Student: The target is 7,8-dihydroneopterin aldolase, an enzyme of folate biosynthesis. Where does our antibody Fv sit on it?

Tutor: On a short, glutamate-rich helix and the neighbouring strands and loops. Every structure and every effect on binding here is a computational prediction, not a measurement.

Student: The target sequence is: MNDKIFLEGMRFYGYHGVLEAENEIGQIFLVDIYLTLDLKDAGESDSVFETVNYADVYEDVKEIMEGTPVNLLEHLAEHIAKRINSHYNRVMETRVRITKENPPIPGHYKGVGIEITRVNQS

The starting heavy chain (HC) and light chain (LC) are: VH: EVQLQQSGAEIVRSGASVKLSCAASGFTTTNFQMHWVKQRPEQGLEWIGWIVIEIGFPAYAPKFQGKATMTADTSSNTAYLQLSRLTSEDTAVYFCNGLELITEDLLLRYWGQGTTLTVSS VL: DVLMTQTPLSLPVSLGDQASISCRSSQSFVSRNGNNFLEWYLQKPGQSPKLLIYKVSRRDSGVPDRFSGSGSGTDFTLKISRVEAEDLGVYYCFQIHRRQHTFGGGTKLEIK

Predicted structure:
């Protein structure tokens, strides 16, 4: 199964990170999400009850990203994947990518980040 | 490096609104905060708030909530400070200053020249 | 609300004197590493403020070594070991923390 719902390029302002400057003034976090589910029934029926509402997924992600600061991107991503897998039983797998585009880390790069994949075990 | 150019002096009637601007150039990060600071005649500096230009995300000091509205235009890298229901208490010089999250040092090094606002009765 | 209190409000000096300016915060915003993001600025008449000291005690580039900052928690001090004419003006402390940034009330350094 390779059908997906995706939310790409979501941007949130947060204070996550282990560095003092990150905690004190915050930064922009980029989040990309890919949900694996069967979209055939929704496509054939034109029924909203056969799919997942990406507006609801966006609000779940926003609540976590704009919530209490945490140390690691891995922790944020784990929380997001767990939230999505528990809220949406149609989702078979959640992939989460979180990027800091310009963290306060010396160097020349487009960004640093992590990506995880979590199978829904329901 | 970073340069901040503020709009010219304004004379505005009491009760009206005004929109001040600060154009930024030379910054290299999307995590650029534009801060606004008020200085009344013969008085100290007051922090109004900041806005992240890239996403238009503002934060306000409690005293300025409802009085000030900050916006940004990413295409021109310009931040705006709108002041509403003007009174004589709003007569002041308004500075913009910039903070880049490039290193762990949090420096408000880049200041605009200031914009004088005079509120007339 | 966080209040930053500077003392004295006015500090008359003779050139060559030592000067000391105090800044006290009503609330401490110590970072996870035990540091404060506390800055000192000098504003000369008709000019924008200029950064002198950041992170309590670090001089900005080009700032003479007669300026020194110290303190922690809620109590901070700026010292000038030998006041020169170019040092006259109004000094402000400024604390950085998330959405709660605050200037002190200012201290005017002036000739006796």
């Amino acid at each position: 199964m390779n059908d997906k719902i995706f939310l790409e390029g979501m941007r949130f302002y947060g204070y996550h990170g282990v560095l003092e400057a990150e905690n004190e003034i915050g930064q922009i976090f980029l989040v990309d999400i890919y949900l694996t589910l069967d979209l055939k029934d929704a496509g054939e029926s034109d029924s909203v009850f056969e799919t997942v509402n990406y507006a609801d997924v966006y609000e779940d992600v926003k609540e976590i990203m704009e919530g209490t600061p945490v140390n690691l991107l891995e922790h944020l991503a784990e929380h997001i994947a767990k939230r999505i897998n528990s809220h949406y039983n149609r989702v078979m797998e959640t992939r989460v990518r979180i990027t800091k585009e310009n963290p306060p880390i010396p160097g020349h790069y487009k960004g640093v980040g992590i990506e995880i994949t979590r199978v829904n075990q329901s | 490096e970073v340069q901040l150019q503020q709009s010219g002096a304004e004379i505005v009637r009491s009760g009206a609104s005004v929109k001040l601007s600060c154009a930024a150039s030379g910054f290299t990060t999307t995590n650029f905060q534009m801060h606004w600071v008020k200085q009344r005649p013969e008085q100290g500096l007051e922090w109004i708030g900041w806005i992240v230009i890239e996403i238009g995300f503002p934060a306000y000091a409690p005293k300025f909530q409802g009085k000030a509205t900050m916006t940004a235009d990413t295409s021109s890298n310009t931040a705006y400070l709108q002041l509403s229901r003007l009174t004589s208490e709003d007569t002041a010089v308004y500075f913009c200053n910039g903070l880049e999250l490039i290193t762990e040092d949090l420096l408000l090094r880049y200041w605009g020249q200031g914009t004088t606002l005079t509120v007339s009765s | 609300d966080v209040l930053m209190t500077q003392t004295p409000l006015s500090l008359p000096v003779s050139l060559g004197d030592q000067a000391s300016i105090s800044c006290r915060s009503s609330q401490s915003f110590v970072s996870r590493n035990g540091n404060n993001f506390l800055e000192w600025y000098l504003q000369k008449p008709g000019q924008s403020p200029k950064l002198l000291i950041y992170k309590v005690s670090r001089r900005d580039s080009g700032v003479p070594d007669r300026f020194s900052g110290s303190g922690s928690g809620t109590d901070f001090t700026l010292k000038i070991s030998r006041v020169e004419a170019e040092d006259l003006g109004v000094y402000y402390c400024f604390q950085i923390h998330r959405r709660q940034h605050t200037f002190g009330g200012g201290t005017k350094l002036e000739i006796k």

Numbering runs sequentially along each chain. Give me a call on LC phenylalanine 37 to histidine, where the phenylalanine rests against target Glu20 and Glu24: keep, cut, or indifferent?

Tutor: Cut; predicted binding worsens against the starting design, our reference. The histidine hydrogen-bonds to target Glu20 but leaves Glu24, and HC Thr29 and Thr30 lose target Asn102. The new bond probably cannot repay those losses.

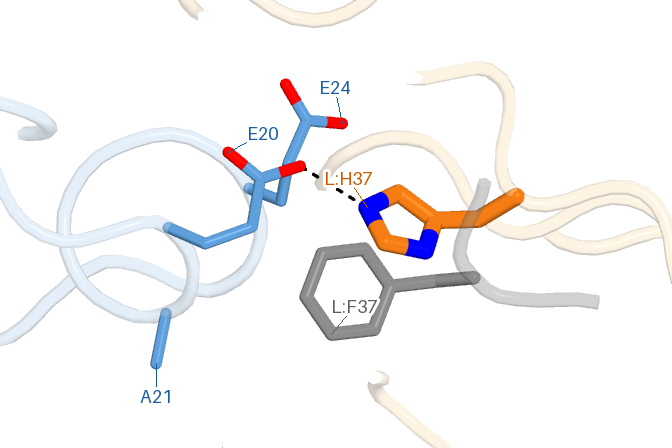
LC phenylalanine 37 to histidine, with the old side chain gray, the new one orange, and target Glu20, Ala21 and Glu24 blue. Throughout, dashed lines are the polar contacts of just the one model drawn; the discussion ignores those that don't recur across predictions.

Student: HC Ile55 touches target Arg11, Tyr13 and Ile28. Does the isoleucine 55 to arginine candidate bind less well than the reference?

Tutor: Yes, it is predicted to bind less well. No reliable pose emerges, so we can only suspect that a long, positive side chain is unwelcome beside target Arg11.

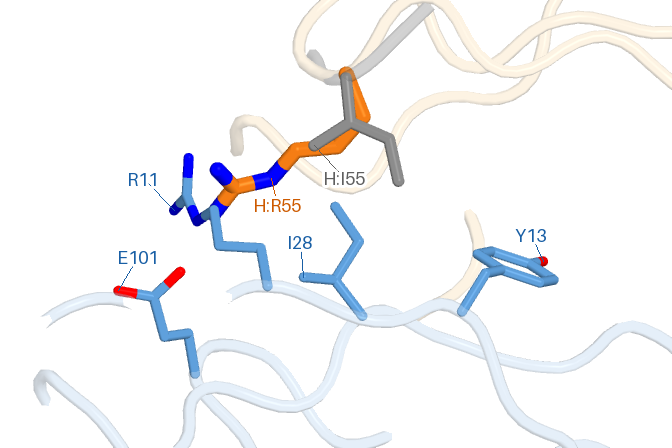
HC isoleucine 55 to arginine, overlaid on the reference pose near target Arg11, Tyr13 and Ile28.

Student: HC Leu101 contacts target Ala21, Ile25 and Pro104. LC Arg32 touches target Val18 and hydrogen-bonds to Asn23, Asn71 and the Gly17 backbone. Say what leucine 101 to serine plus arginine 32 to asparagine does to the interaction.

Tutor: It greatly loosens the predicted interaction, and the binder cannot be placed with confidence. Lost hydrophobic surface and shorter reach are plausible causes, but their shares cannot be separated.

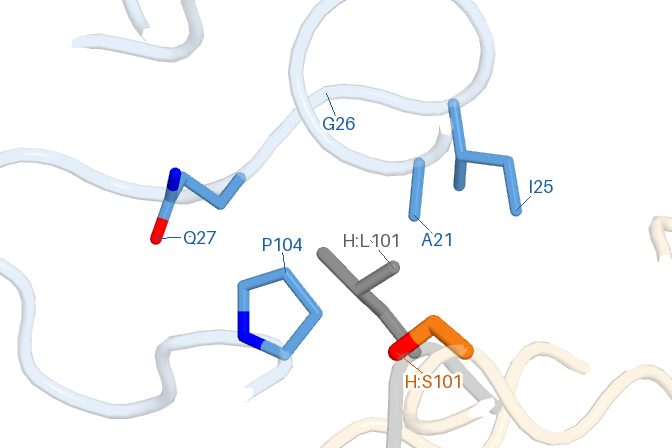
HC leucine 101 to serine, with target Ala21, Ile25 and Pro104.

Student: HC Glu104 touches target Leu19 and bonds to the backbones of Glu20 and Ala21, close to Glu20's negative charge. Keep or cut glutamate 104 to aspartate?

Tutor: Cut; modelled binding worsens. Aspartate retains the target Ala21 bond and the charge conflict, but lies against Glu20 without the backbone bond or the Leu19 contact. HC Val52 and Ile55 also lose packing. In this reference's loop, the shorter side chain may reach poorly.

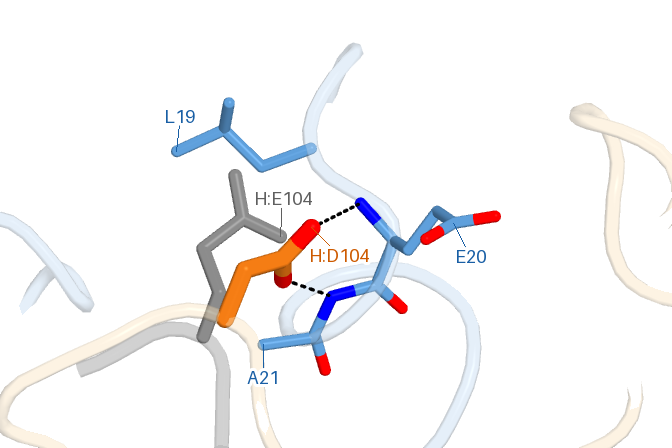
HC glutamate 104 to aspartate, with target Leu19, Glu20 and Ala21.

Student: HC Phe57 meets target Tyr13, and LC Asn33 meets target Glu20. Does the candidate with phenylalanine 57 to tryptophan and asparagine 33 to histidine bind less well?

Tutor: Yes, less well in the prediction. Both contacts survive, while tryptophan adds target Ile28 and histidine bonds to the Val18 backbone. However, HC Thr29 and Thr30 lose target Asn102, so the larger rings may shift the binder.

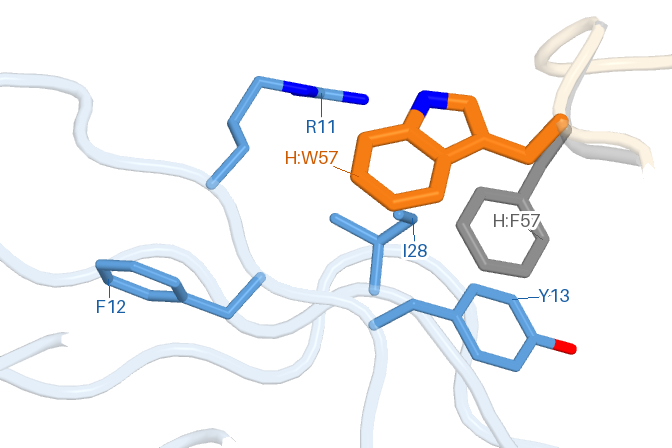
HC phenylalanine 57 to tryptophan near target Tyr13 and Ile28, with the reference overlaid on the new pose.

Student: Back to LC Arg32, with its bonds to target Gly17, Asn23 and Asn71. What does arginine 32 to isoleucine do to the interaction?

Tutor: Nothing notable; the computed interaction holds, and the reference stays. Isoleucine gives up those bonds but packs against target Val18 and Asn23, and LC Arg98 gains a bond to target Asn23. The exchange appears roughly even.

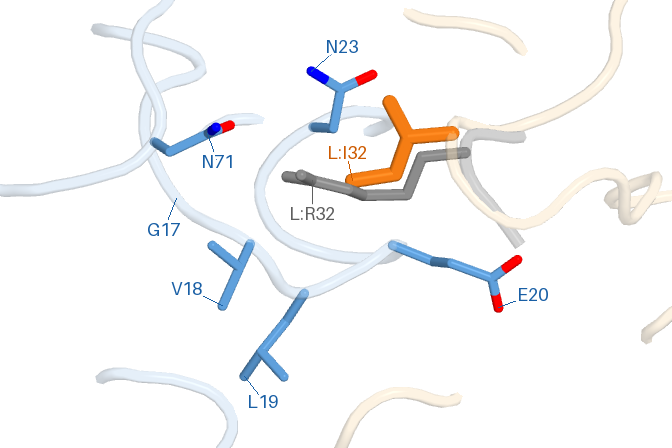
LC arginine 32 to isoleucine, with target Gly17, Val18, Asn23 and Asn71.

Student: HC Thr29 touches target Asn102, and HC Thr30 hydrogen-bonds to it. Your call on threonine 29 to histidine with threonine 30 to isoleucine?

Tutor: Indifferent; predicted binding is flat, so neither is carried forward. Histidine bonds to the target Asn102 backbone. Isoleucine keeps its own backbone bond and touches target Ile28, Glu101 and Asn102. These gains may merely offset the lost hydroxyl bond.

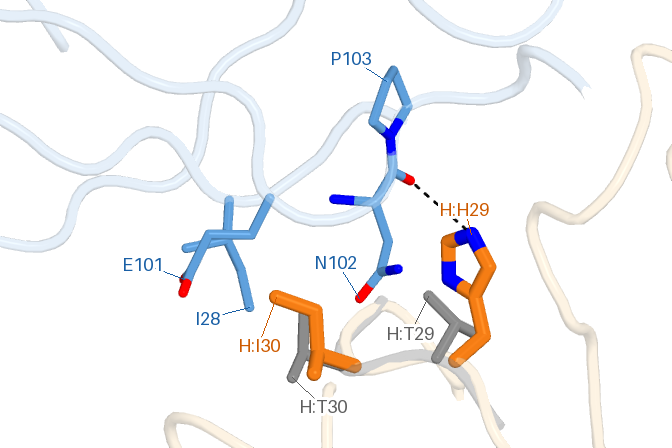
HC threonine 29 to histidine and threonine 30 to isoleucine, with target Ile28, Glu101 and Asn102.

Student: HC Phe57 lies on target Tyr13, and HC Leu101 spans target Ala21, Ile25 and Pro104. Is binding poorer with phenylalanine 57 to glutamate and leucine 101 to valine?

Tutor: Yes, it is expected to be poorer. Glutamate still touches target Tyr13 but approaches the like-charged Glu66, while valine reaches only Ile25. HC Asn31 also loses its bonds to the target backbone. Repulsion, reduced packing or both could be responsible.

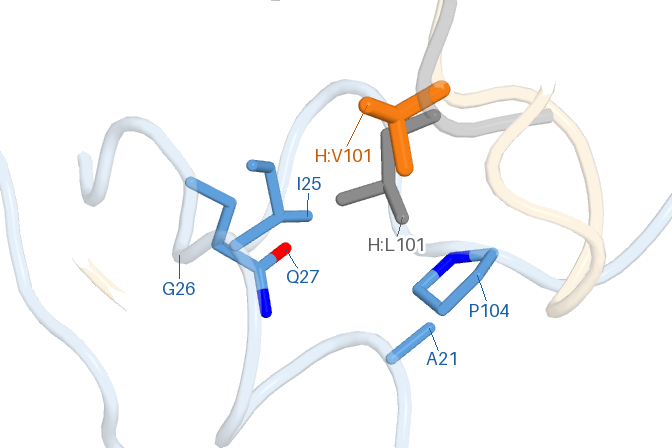
HC leucine 101 to valine, with target Ala21, Ile25 and Pro104.

Student: LC Arg98 lies against target Tyr15 and Glu24 and bonds to the Asn23 and Glu24 backbones. LC Arg99 just grazes target Tyr15. Say what arginine 98 to valine with arginine 99 to histidine does.

Tutor: It loosens the modelled interaction. Both new residues touch target Tyr15, and the Glu24 backbone bond persists, but the Asn23 bond and Glu24 packing go. HC Thr30 also loses target Asn102. Those losses may explain it, though neither mutation is tested alone.

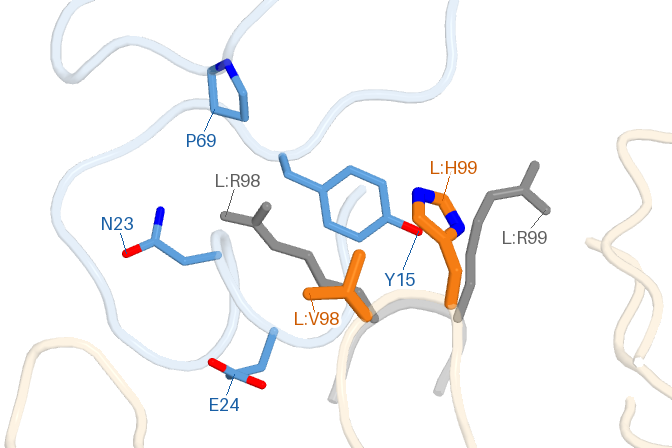
LC arginine 98 to valine and arginine 99 to histidine, with target Tyr15, Asn23 and Glu24.

Student: HC Gln33 hydrogen-bonds to target Tyr13 and the Ile25 backbone. Glutamine 33 to isoleucine: keep, cut, or indifferent?

Tutor: Cut; computed binding worsens. The pose is too uncertain to read, but isoleucine's side chain cannot hydrogen-bond, so it probably removes a useful bridge between the target's strand and helix.

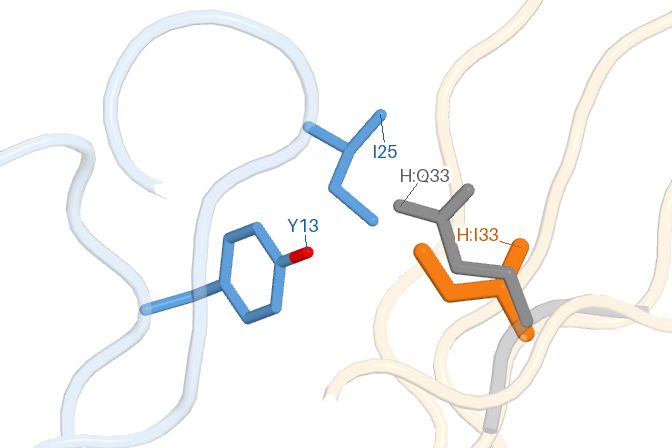
HC glutamine 33 to isoleucine, overlaid on the reference pose near target Tyr13 and Ile25.

Student: HC Glu104 bonds to the backbones of target Glu20 and Ala21, and LC Phe37 covers target Glu20 and Glu24. Does combining glutamate 104 to glutamine with phenylalanine 37 to serine weaken binding?

Tutor: Yes, predicted binding is far weaker, with no dependable pose. Removing a like charge might sound helpful, but a carboxylate can suit backbone amides at the start of a helix. Serine also gives up the ring's packing. Either loss could matter.

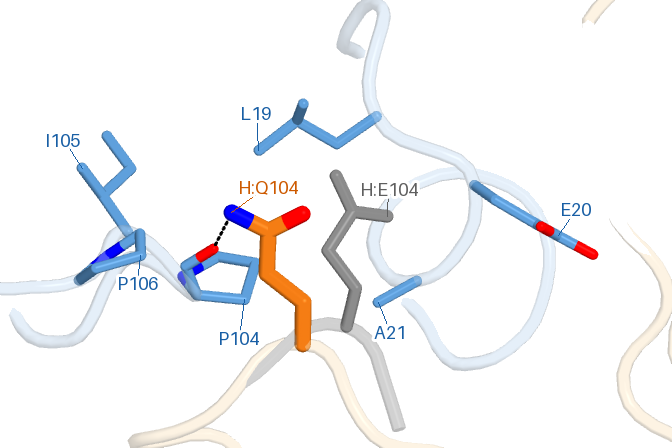
HC glutamate 104 to glutamine, with target Leu19, Glu20, Ala21 and Pro104.

Student: HC Leu106 rests on target Ala21 and Ile25. Say what leucine 106 to histidine does to the interaction.

Tutor: It greatly tightens the predicted interaction, and this candidate becomes the reference. The histidine itself makes no lasting target contact. Instead, HC Thr103 meets target Pro106, HC Glu104 bonds backbone to backbone with target Pro104, and LC Phe37 reaches target Ala21. HC Glu54 loses its salt bridge to target Arg11, and HC Leu99 leaves target Ile25. The benefit seems indirect, perhaps from reshaping the third HC binding loop.

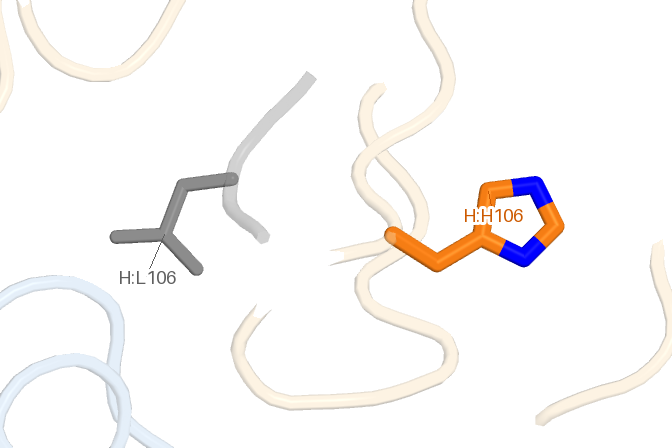
HC leucine 106 to histidine, with the earlier binder overlaid on the new pose and no target residue near enough to draw.

Student: HC Ile55 contacts target Arg11, Tyr13 and Ile28, and HC Leu101 still spans target Ala21, Ile25 and Pro104. Your call on isoleucine 55 to valine with leucine 101 to glutamate?

Tutor: Cut; expected binding worsens. Valine loses target Tyr13, and glutamate retains only Pro104. The salt bridge to target Arg11 returns, but HC Glu104 loses its bond to target Ala21. Reduced hydrophobic coverage is a likely cost, though I cannot assign it to one mutation.

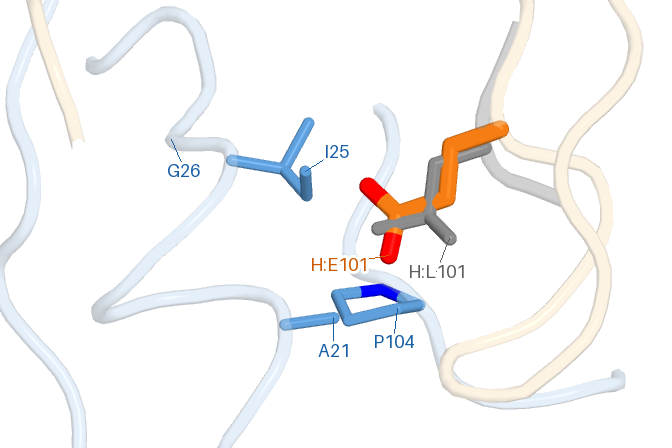
HC leucine 101 to glutamate, with target Ala21, Ile25 and Pro104.

Student: HC Asn31 touches target Gln27 and bonds to the Ile28 and Asn102 backbones. HC Glu104 now touches target Glu20 and Ala21 and bonds to the Ala21 and Pro104 backbones. Does the candidate with asparagine 31 to serine and glutamate 104 to aspartate bind less well?

Tutor: No, it is predicted to bind better, and both mutations join the reference. Serine keeps the same partners. Aspartate adds target Leu19 and a Glu20 backbone bond, despite the nearby like charge. Since aspartate alone fares worse in the starting design, it may suit the loop that carries HC His106, or serine may supply the gain.

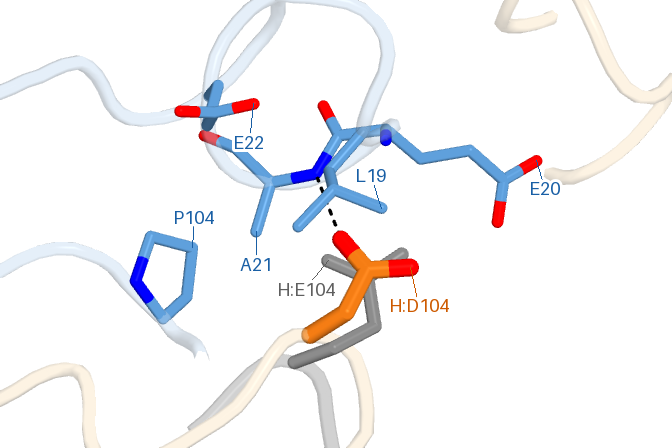
HC glutamate 104 to aspartate, with target Leu19, Glu20, Ala21 and Pro104.

Student: LC Arg32 still touches target Val18 and bonds to Gly17, Asn23 and Asn71. What does arginine 32 to lysine do?

Tutor: Nothing notable; the modelled interaction holds, and arginine stays. Lysine makes the same bonds and moves its packing from target Val18 to Asn23. With isoleucine also tolerated, positive charge seems dispensable here.

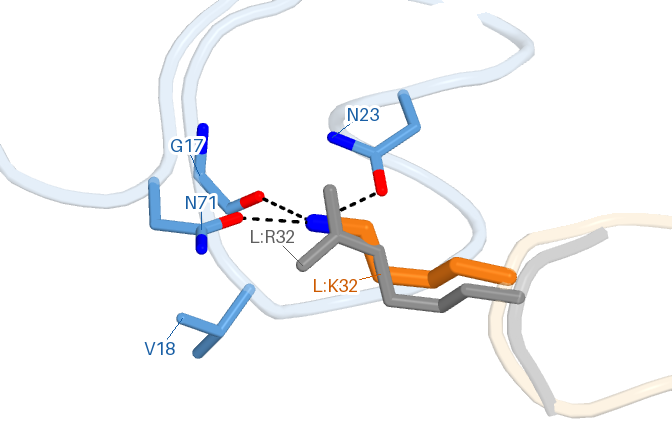
LC arginine 32 to lysine, with target Gly17, Val18, Asn23 and Asn71.

Student: HC Thr29 sits against target Asn102. Give me a call on threonine 29 to asparagine.

Tutor: Keep; predicted binding improves, making this the reference. Asparagine touches the same residue, and HC Leu99 regains target Ile25. The local contacts do not explain the gain.

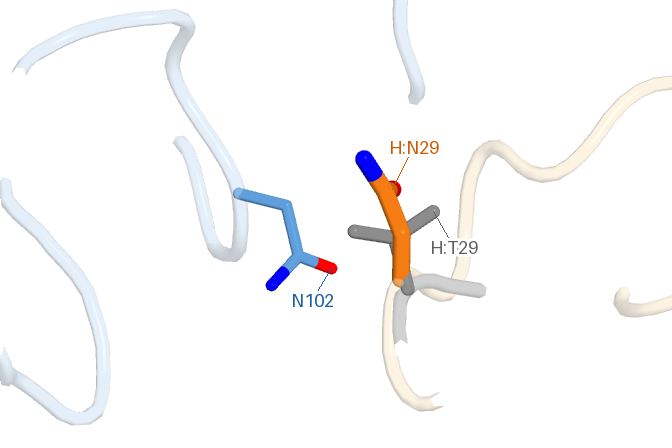
HC threonine 29 to asparagine, with target Asn102.

Student: Which design is best overall?

Tutor: The one carrying HC leucine 106 to histidine, asparagine 31 to serine, glutamate 104 to aspartate and threonine 29 to asparagine. It is predicted to bind far better than the start, with a confidently modelled interface.

Its sequence is: VH: EVQLQQSGAEIVRSGASVKLSCAASGFTNTSFQMHWVKQRPEQGLEWIGWIVIEIGFPAYAPKFQGKATMTADTSSNTAYLQLSRLTSEDTAVYFCNGLELITDDHLLRYWGQGTTLTVSS VL: DVLMTQTPLSLPVSLGDQASISCRSSQSFVSRNGNNFLEWYLQKPGQSPKLLIYKVSRRDSGVPDRFSGSGSGTDFTLKISRVEAEDLGVYYCFQIHRRQHTFGGGTKLEIK

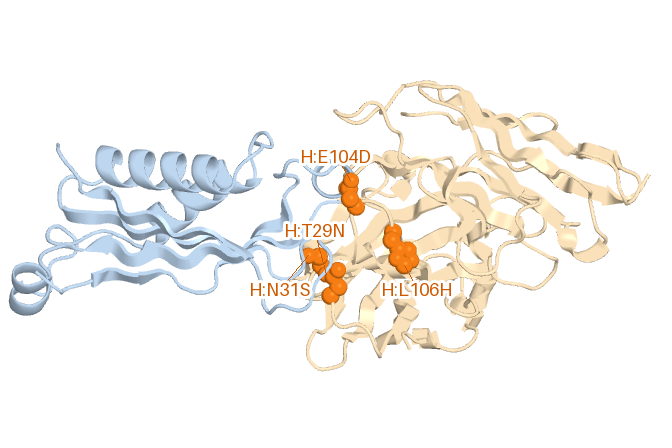
The whole final complex, with the target pale blue, the binder pale orange and the mutated side chains as orange spheres.

Student: So what does this target want from a binder?

Tutor: The predictions favor hydrophobic cover for target Tyr13 and Ile28 from HC Trp50, Val52, Ile55 and Phe57, with the polar HC Gln33 alongside. They favor leucine at HC 101 over target Ala21, Ile25 and Pro104, although its replacements all come paired with other mutations.

On the acidic helix, LC Ser31, Asn35 and Lys55 bond to target Glu20, LC His97 and Arg98 engage target Glu24, and the LC Phe37 ring covers both. The preferred third HC loop has an acid at 104 facing the target backbone and histidine rather than leucine at 106. The preferred first HC loop has the small, polar Asn29, Thr30 and Ser31 near target Asn102 and Ile28. LC 32 accepts arginine, lysine or isoleucine.

The predictions argue against putting charge into the hydrophobic patches, trimming their side chains, or replacing LC Phe37 with a polar residue. They also favor judging the whole interface, because a new local contact can come with losses elsewhere.